The binder, an antibody Fv, covered a mostly helical surface of a DUF3263 domain-containing protein, where glutamates and arginines lay among a few small or aliphatic side chains. All structures and binding outcomes here were computed, with no affinity measurement behind them.

Target sequence: MAELTERDRAVLELEGRGWRTAGAKEQAIRQELGISATRYYQLLNALLDRAEALAHAPVLVNRLRRVRQQRREAR

Starting Fv: VH: QVQLVQSGAEVKKPGASVKVSCKASGYIFTHGRLHWVRQAPGQGLEWMGRIIPHNGATKYAPRLQDRVTMTRDTSTSTVYMELSSLRSEDTAVYYCARSIFTSLHYWGQGTTVTVSS VL: DVVMTQSPLSLPVTLGQPASISCKSSQSLLDSLGDNFLNWFQQRPGQSPRRLIYEASNRASGVPDRFSGSGSGTDFTLKISRVEAEDVGVYYCMQNLQAPLTFGQGTRLEIK

A model of the two together, with the target as the first chain:
């Protein structure tokens, strides 16, 4: 079982914040993680499939899994 | 420009506590993480822990977790590191550092803490 | 904890000659996306550490191109192509893959 990296934990922490606007979130992603919004969401999506991420942030991961599944079904 | 300005030097006796401050400017304080790293005289660098200023969440080095406390005050853009039950081996320069992309990008000037019996 | 081991610990170098510093980690520093979480810092006498290299091979802003980093996984190298007097100091590798963040012991570079 691979442990979550510090970047994995930072992605989950940042995602779990209450963001007022998408722009504020994207600015924080660049300043705190030094990556593009596109790269951030790639990392986040990969994290949602990992048991280690679910164990670390169960409420957040379960909510995001549900949102992802609903969007897939509505298409 | 990003600046991290630390409080002045401290001289303490064994068993006391020390609280070092690190005032951040030049960026949005709640973005990023602030770390503390210390260096004993003639020795290497030791990571002590970090705090997330957004929510105050901390992670400490296991070796120090029983004695170290990190806090922040968002109204003054300041982070604090408190080390209790001081020993002579805690004599060191204490640095704060801001991480971007988990790398320690910007460093404070350092605070010398001397613990002498 | 990830143990970082540097060699050599003391590195006397003649001005204008190359220098090479090795850093080995007790476990791989590659993440699932292939990024190496290895950094190099320089600490000049009496100064705070300064970031030289991040992600094993990327020079930080303002770092001269005579500094280069290489390696992957567990074995990493910092090279200085031609040592200058201002390069005197201690060089540290650091892993930032997992907490606690850990540093190598340091390599003291001296002109001689």
């Amino acid at each position: 079982m691979a442990e979550l990296t510090e970047r994995d934990r930072a992605v989950l922490e940042l995602e779990g914040r209450g963001w007022r606007t998408a722009g504020a979130k994207e600015q924080a992603i660049r300043q705190e993680l030094g990556i593009s919004a596109t790269r951030y969401y790639q990392l986040l999506n990969a994290l949602l499939d990992r048991a280690e991420a679910l164990a670390h942030a169960p409420v957040l991961v379960n909510r995001l899994r549900r949102v992802r599944q609903q969007r897939r079904e509505a298409r | 420009q990003v600046q991290l300005v630390q409080s002045g030097a401290e001289v303490k006796k064994p068993g006391a506590s020390v609280k070092v401050s690190c005032k951040a400017s030049g960026y949005i304080f709640t973005h990023g993480r602030l770390h503390w790293v210390r260096q004993a005289p003639g020795q290497g660098l030791e990571w002590m822990g970090r705090i997330i200023p957004h929510n105050g969440a901390t992670k400490y080095a296991p070796r120090l977790q029983d004695r170290v406390t990190m806090t922040r005050d968002t109204s003054t853009s300041t982070v604090y590191m408190e080390l209790s039950s001081l020993r002579s081996e805690d004599t060191a320069v204490y640095y704060c550092a801001r991480s971007i992309f988990t790398s320690l990008h910007y460093w404070g000037q350092g605070t010398t803490v001397t613990v002498s019996s | 904890d990830v143990v970082m081991t540097q060699s050599p610990l003391s590195l006397p170098v003649t001005l204008g000659q190359p220098a090479s510093i090795s850093c080995k980690s007790s476990q791989s520093l590659l993440d699932s996306l292939g990024d190496n979480f290895l950094n190099w810092f320089q600490q000049r006498p009496g100064q705070s550490p300064r970031r030289l290299i991040y992600e094993a091979s990327n020079r930080a802003s303002g770092v001269p191109d005579r500094f280069s980093g290489s390696g992957s996984g567990t074995d990493f190298t910092l090279k200085i192509s031609r040592v200058e007097a201002e390069d005197v100091g201690v060089y540290y590798c650091m892993q930032n893959l997992q907490a606690p963040l850990t540093f190598g012991q340091g390599t003291r570079l001296e002109i001689k």

Numbering runs sequentially along each chain, and binder residues are marked VH or VL. Each candidate was made from the baseline, the best design up to that point.

## Candidate 1: VH T30Y + VL L101V

VH Thr30 grazed target Arg17 and Glu32, and VL Leu101 grazed target Glu6. Predicted binding showed a loss relative to the baseline, and the pair was dropped. The variant could not be placed reliably on the target, so the cause remained unclear.

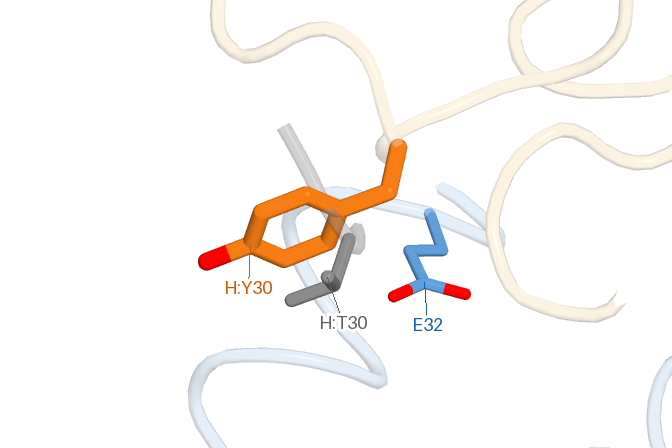
VH T30Y is shown near target Glu32, with the old side chain gray, the new one orange and the target blue. Dashes in these pictures mark polar contacts in a single prediction; the text goes by what most predictions agree on, which may be fewer bonds.

## Candidate 2: VL L30V

VL Leu30, in CDR-L1, had no lasting contact with the target. Adding L30V was expected to make binding little different, and the baseline stood. Valine made no lasting contact either, which probably explained the tolerance.

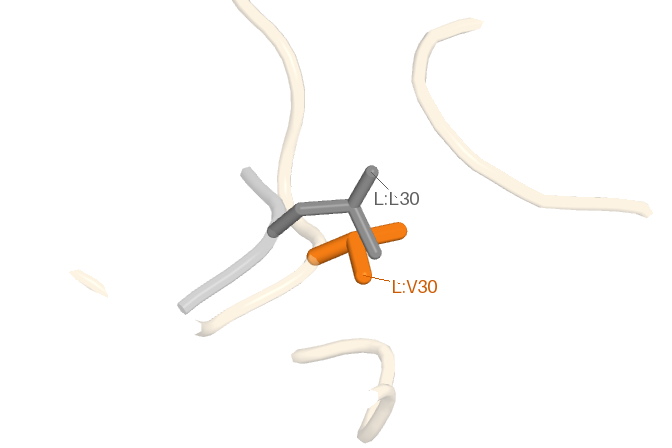
VL L30V is shown with no target residue near enough to draw.

## Candidate 3: VH F101I

VH Phe101, in CDR-H3, lay against target Arg7 and Leu33 and shared a backbone hydrogen bond with target Glu32. In the model, F101I seemed favorable to binding, and it entered the baseline. Isoleucine kept the backbone bond and the contact with target Leu33. A compact aliphatic side chain may have fitted beside that leucine better than a ring.

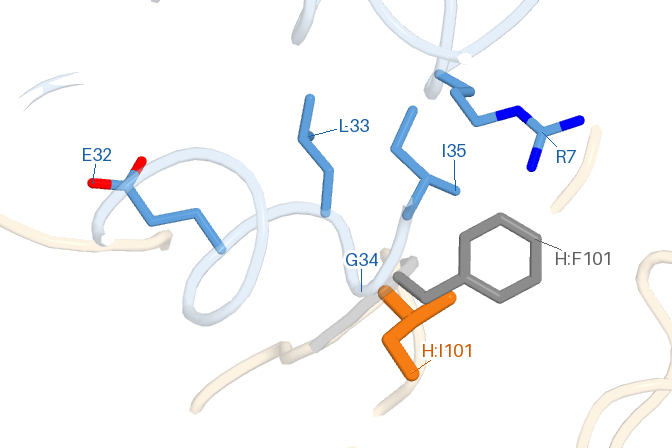
VH F101I is shown among target Arg7, Glu32, Leu33, Gly34 and Ile35.

## Candidate 4: VH R33L + VH I101F

VH Arg33, in CDR-H1, rested on target Ala10, while VH Ile101 met target Leu33 and the Glu32 backbone. Predicted affinity declined sharply, and neither substitution was kept. No dependable binding geometry emerged. Leucine could not hydrogen-bond to the nearby target glutamates, a possible cost, but this pair could not separate that from the return to phenylalanine.

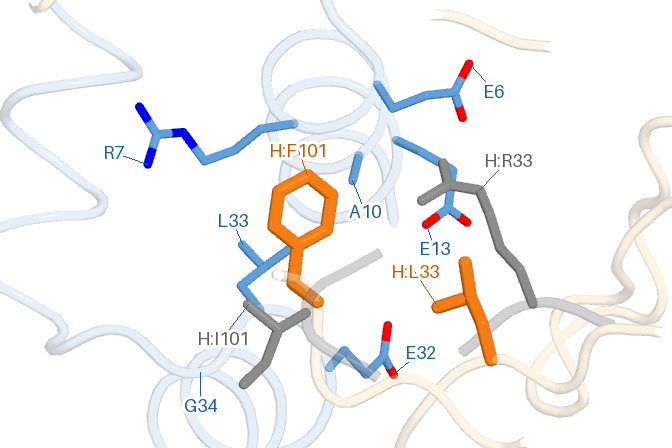
VH R33L + VH I101F is shown with target residues including Arg7, Ala10, Glu13, Glu32 and Leu33.

## Candidate 5: VH H31N

VH His31, in CDR-H1, touched target Ala28 and Glu32 and hydrogen-bonded to target Gln31. The computed result was a large gain in binding, and H31N was carried forward. Asparagine kept the hydrogen bond and sat against target Ala28 and Gln31. VH Arg33 also gained salt bridges to target Glu13 and Glu32, although it approached the like charge of target Arg17. The smaller amide may have let the loop settle more closely.

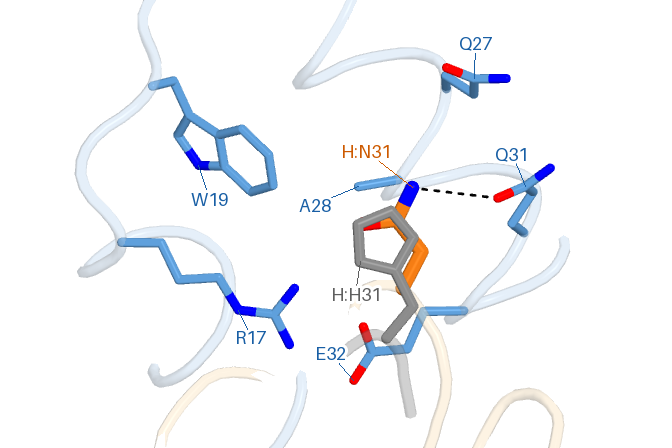
VH H31N is shown with target Arg17, Trp19, Gln27, Ala28, Gln31 and Glu32.

## Candidate 6: VH T102N + VL D35I

VH Thr102 leaned on target Glu6, and VL Asp35 formed salt bridges with target Arg7 and Arg39. Adding both substitutions was predicted to make binding much weaker, so they were discarded. VH Asn102 hydrogen-bonded to target Glu6, but VL Ile35 only brushed target Arg7. Losing the carboxylate that paired with the arginines was the likelier cause, though it was not tested alone.

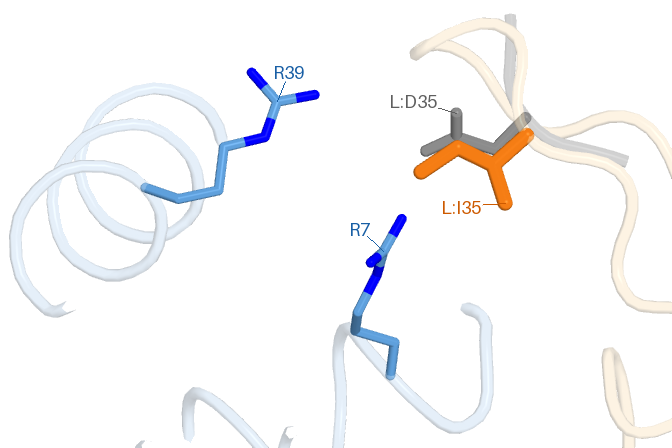
VL D35I is shown with target Arg7 and Arg39.

## Candidate 7: VL N96S + VL L97Y

In CDR-L3, VL Asn96 skimmed target Glu6, while VL Leu97 covered target Thr5 and bonded backbone to backbone with target Glu6. The pair seemed inconsequential for modelled binding and was not adopted. Both new residues kept those contacts, suggesting little dependence on side-chain identity. Elsewhere, VH Lys59 lost its salt bridge to target Glu6, and VL Gln98 released target Glu3 and Leu4, without evident net cost.

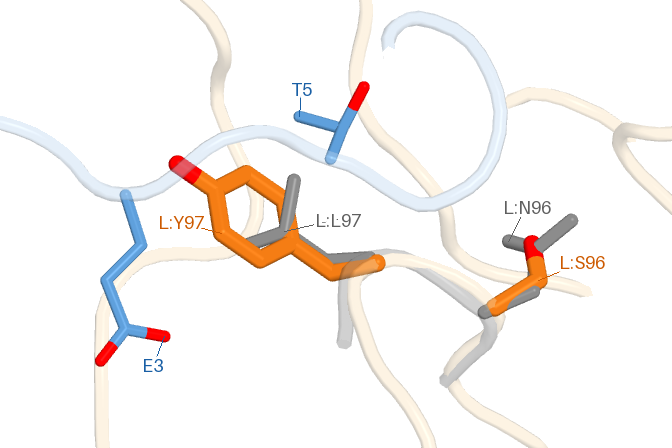
VL N96S + VL L97Y is shown with target Glu3 and Thr5.

## Candidate 8: VL F37L

VL Phe37, in CDR-L1, packed against target Arg7. With F37L, computed affinity fell steeply, and phenylalanine stayed. Leucine had no persistent target contact, and a new contact between VL Leu33 and target Arg39 did not compensate. The ring probably supplied reach and a flat face suited to arginine, perhaps through cation–π attraction.

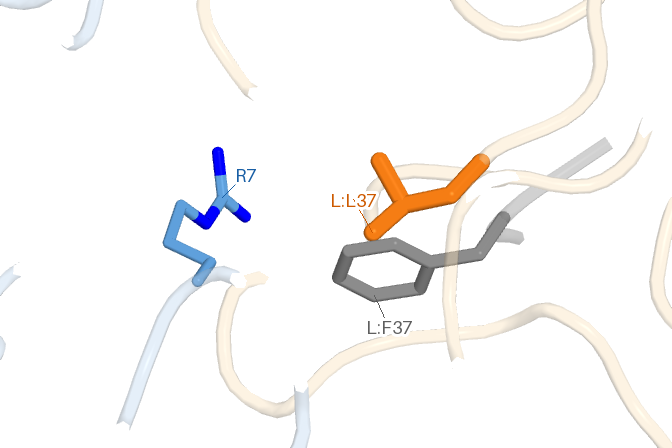
VL F37L is shown beside target Arg7.

## Candidate 9: VH G32K + VH R33P

VH Gly32 lightly touched target Glu32. VH Arg33 lay on target Ala10, near Arg17, and bridged to target Glu13 and Glu32. The prediction was a large loss of binding against the baseline, which was retained. No trustworthy pose was found. Proline may have distorted CDR-H1 while removing the salt bridges, and lysine may have crowded the glycine's place.

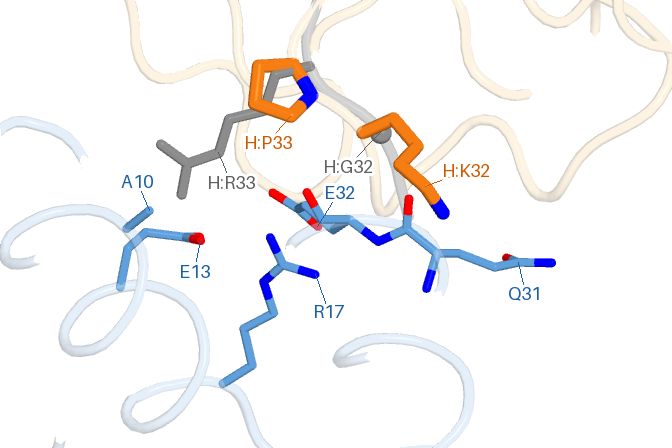
VH G32K + VH R33P is laid onto the earlier design's pose, with target Ala10, Glu13, Arg17, Gln31 and Glu32.

## Candidate 10: VH I52R

VH Ile52, in CDR-H2, rested against target Glu13. Adding I52R was expected to weaken binding greatly, and it was rejected. Arginine still touched that glutamate but formed no salt bridge, while the bridges from VH Arg33 to target Glu13 and VH Lys59 to target Glu6 disappeared. Another long cation probably disturbed an already basic neighborhood.

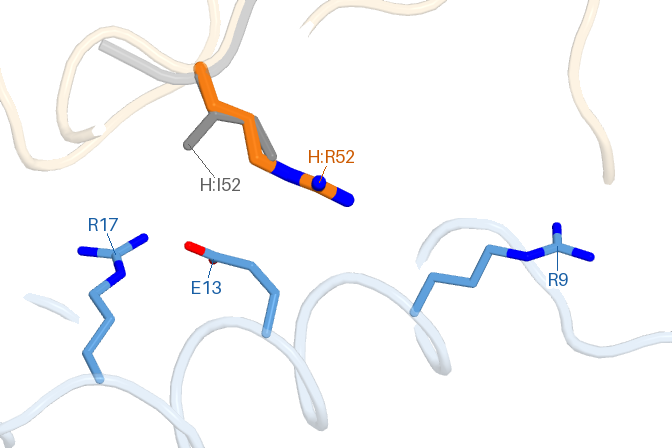
VH I52R is shown with target Arg9, Glu13 and Arg17.

## Candidate 11: VH I101F

VH Ile101 now contacted target Arg7 and Leu33 and retained its backbone bond to target Glu32. Restoring phenylalanine alone seemed unfavorable to predicted binding, so isoleucine remained. The ring made the same contacts, leaving shape as a plausible but unproven explanation. The loss was milder than in candidate 4, suggesting that VH R33L had added harm there, although the baselines differed.

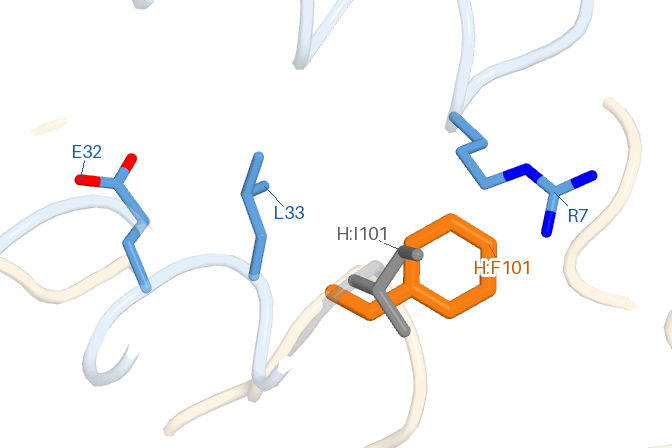
VH I101F is shown with target Arg7, Glu32 and Leu33.

## Candidate 12: VH I28N

VH Ile28, in CDR-H1, lay against target Gln27. Modelled affinity dropped heavily with I28N, and the baseline was unchanged. Asparagine made no stable target contact. VH Asn31 shifted from target Ala28 to Glu32, which VH Ile100 also picked up, and VH Arg33 lost its bridge to target Glu13. The isoleucine may therefore have helped position the whole loop.

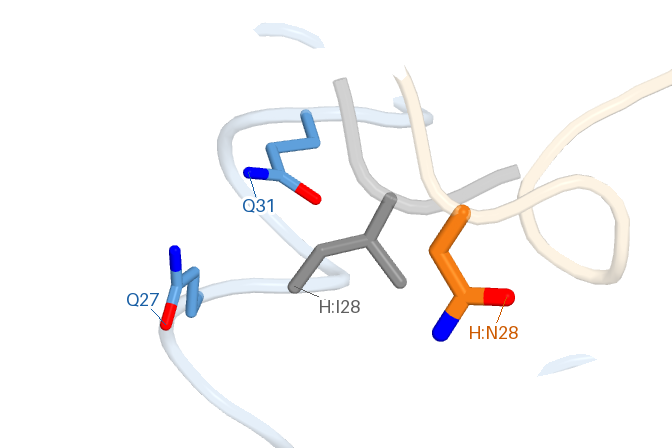
VH I28N is shown with target Gln27 and Gln31.

## Candidate 13: VH R33Y + VL N58K

VH Arg33 touched target Ala10 and paired with target Glu13 and Glu32, close to the positive charge of target Arg17. VL Asn58, in CDR-L2, had no regular target contact. Computed binding showed a gain, and both substitutions joined the baseline. Tyrosine covered target Ala10 and Glu13 and hydrogen-bonded to the latter, while lysine made no regular contact. Keeping a polar bond without the charge repulsion plausibly outweighed the lost salt bridges, but neither substitution was isolated.

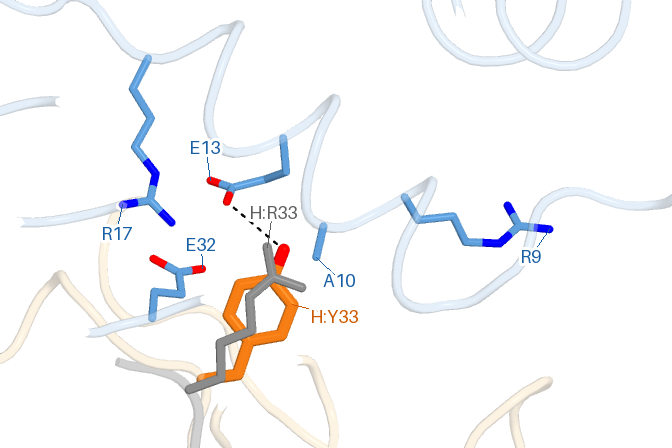
VH R33Y is shown with target Arg9, Ala10, Glu13, Arg17 and Glu32.

## Candidate 14: VL L30V + VL A99L

VL Leu30 still lacked a consistent target contact, and VL Ala99, in CDR-L3, touched target Glu6. Predicted affinity held about steady, and the pair was not carried forward. VL Val30 remained unengaged, and VL Leu99 kept the alanine's contact. VH Lys59 lost both its bridge to target Glu6 and its proximity to target Arg9, changes that may have offset each other.

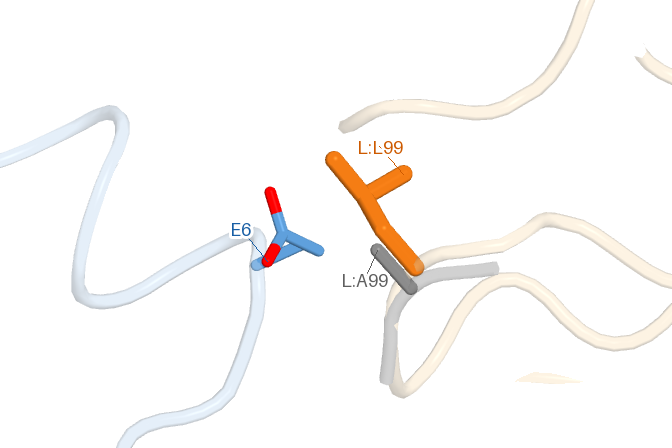
VL A99L is shown beside target Glu6.

## Candidate 15: VH I52K

VH Ile52 lay against target Glu13, now alongside VH Tyr33. In the model, I52K seemed strongly unfavorable to binding, and isoleucine was kept. Lysine still touched target Glu13, but VH Tyr33 lost its packing and hydrogen bond there, and the VH Thr30 backbone lost its bond to target Arg17. A new salt bridge from VH Arg50 to target Glu6 did not compensate. As with arginine, a long cation apparently disrupted its neighbors' contacts.

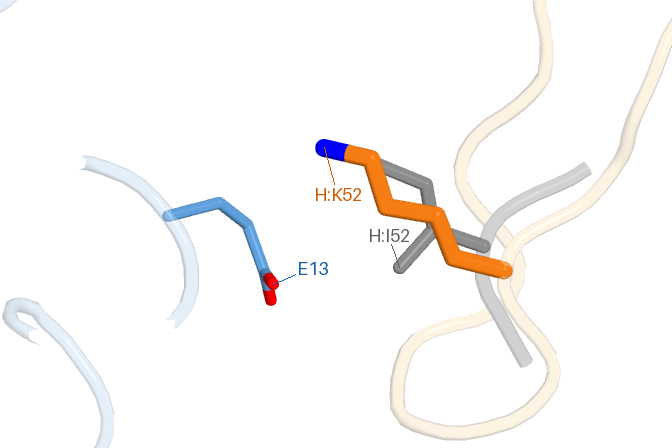
VH I52K is shown beside target Glu13.

## The resulting design

The best design was candidate 13, carrying VH H31N + VH R33Y + VH F101I + VL N58K. It was predicted to bind far better than the start, with a confidently modelled interface.

Final Fv: VH: QVQLVQSGAEVKKPGASVKVSCKASGYIFTNGYLHWVRQAPGQGLEWMGRIIPHNGATKYAPRLQDRVTMTRDTSTSTVYMELSSLRSEDTAVYYCARSIITSLHYWGQGTTVTVSS VL: DVVMTQSPLSLPVTLGQPASISCKSSQSLLDSLGDNFLNWFQQRPGQSPRRLIYEASKRASGVPDRFSGSGSGTDFTLKISRVEAEDVGVYYCMQNLQAPLTFGQGTRLEIK

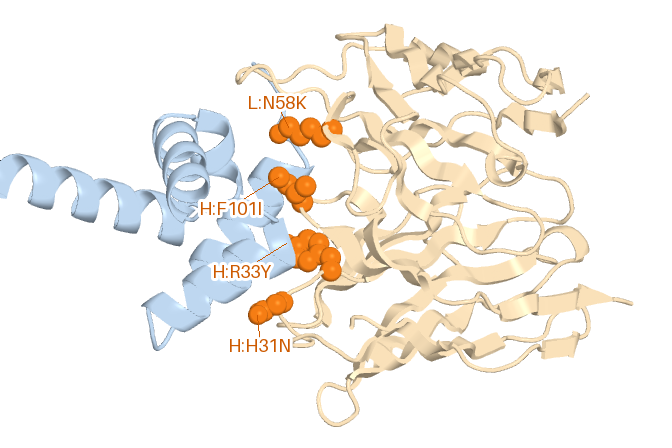
The whole final complex is shown with the target pale blue, the binder pale orange and side chains that differ from the start as orange spheres.

## What the predictions favored

Along target Gln27 to Leu33, the predictions favored isoleucine at VH 28, a small hydrogen-bonding amide at VH 31, and isoleucine over phenylalanine at VH 101. Around target Ala10 and Glu13, they favored isoleucine at VH 52 and tyrosine at VH 33, the latter assessed only together with VL N58K. Target Arg7 was best served by an aromatic ring at VL 37 and, probably, a carboxylate at VL 35 that also reached target Arg39. VL Asp31 paired with target Arg7 too, but was never varied.

VL 30, 96, 97 and 99 tolerated the substitutions tried without predicted benefit. The predictions argued against trading the contacts at VH 28 or VL 37 for side chains that no longer reached the target. Less certainly, since the evidence came from pairs, they disfavored leucine or proline at VH 33 and a hydrophobic residue at VL 35. They consistently disfavored a positive charge at VH 52, despite the target glutamate beside it.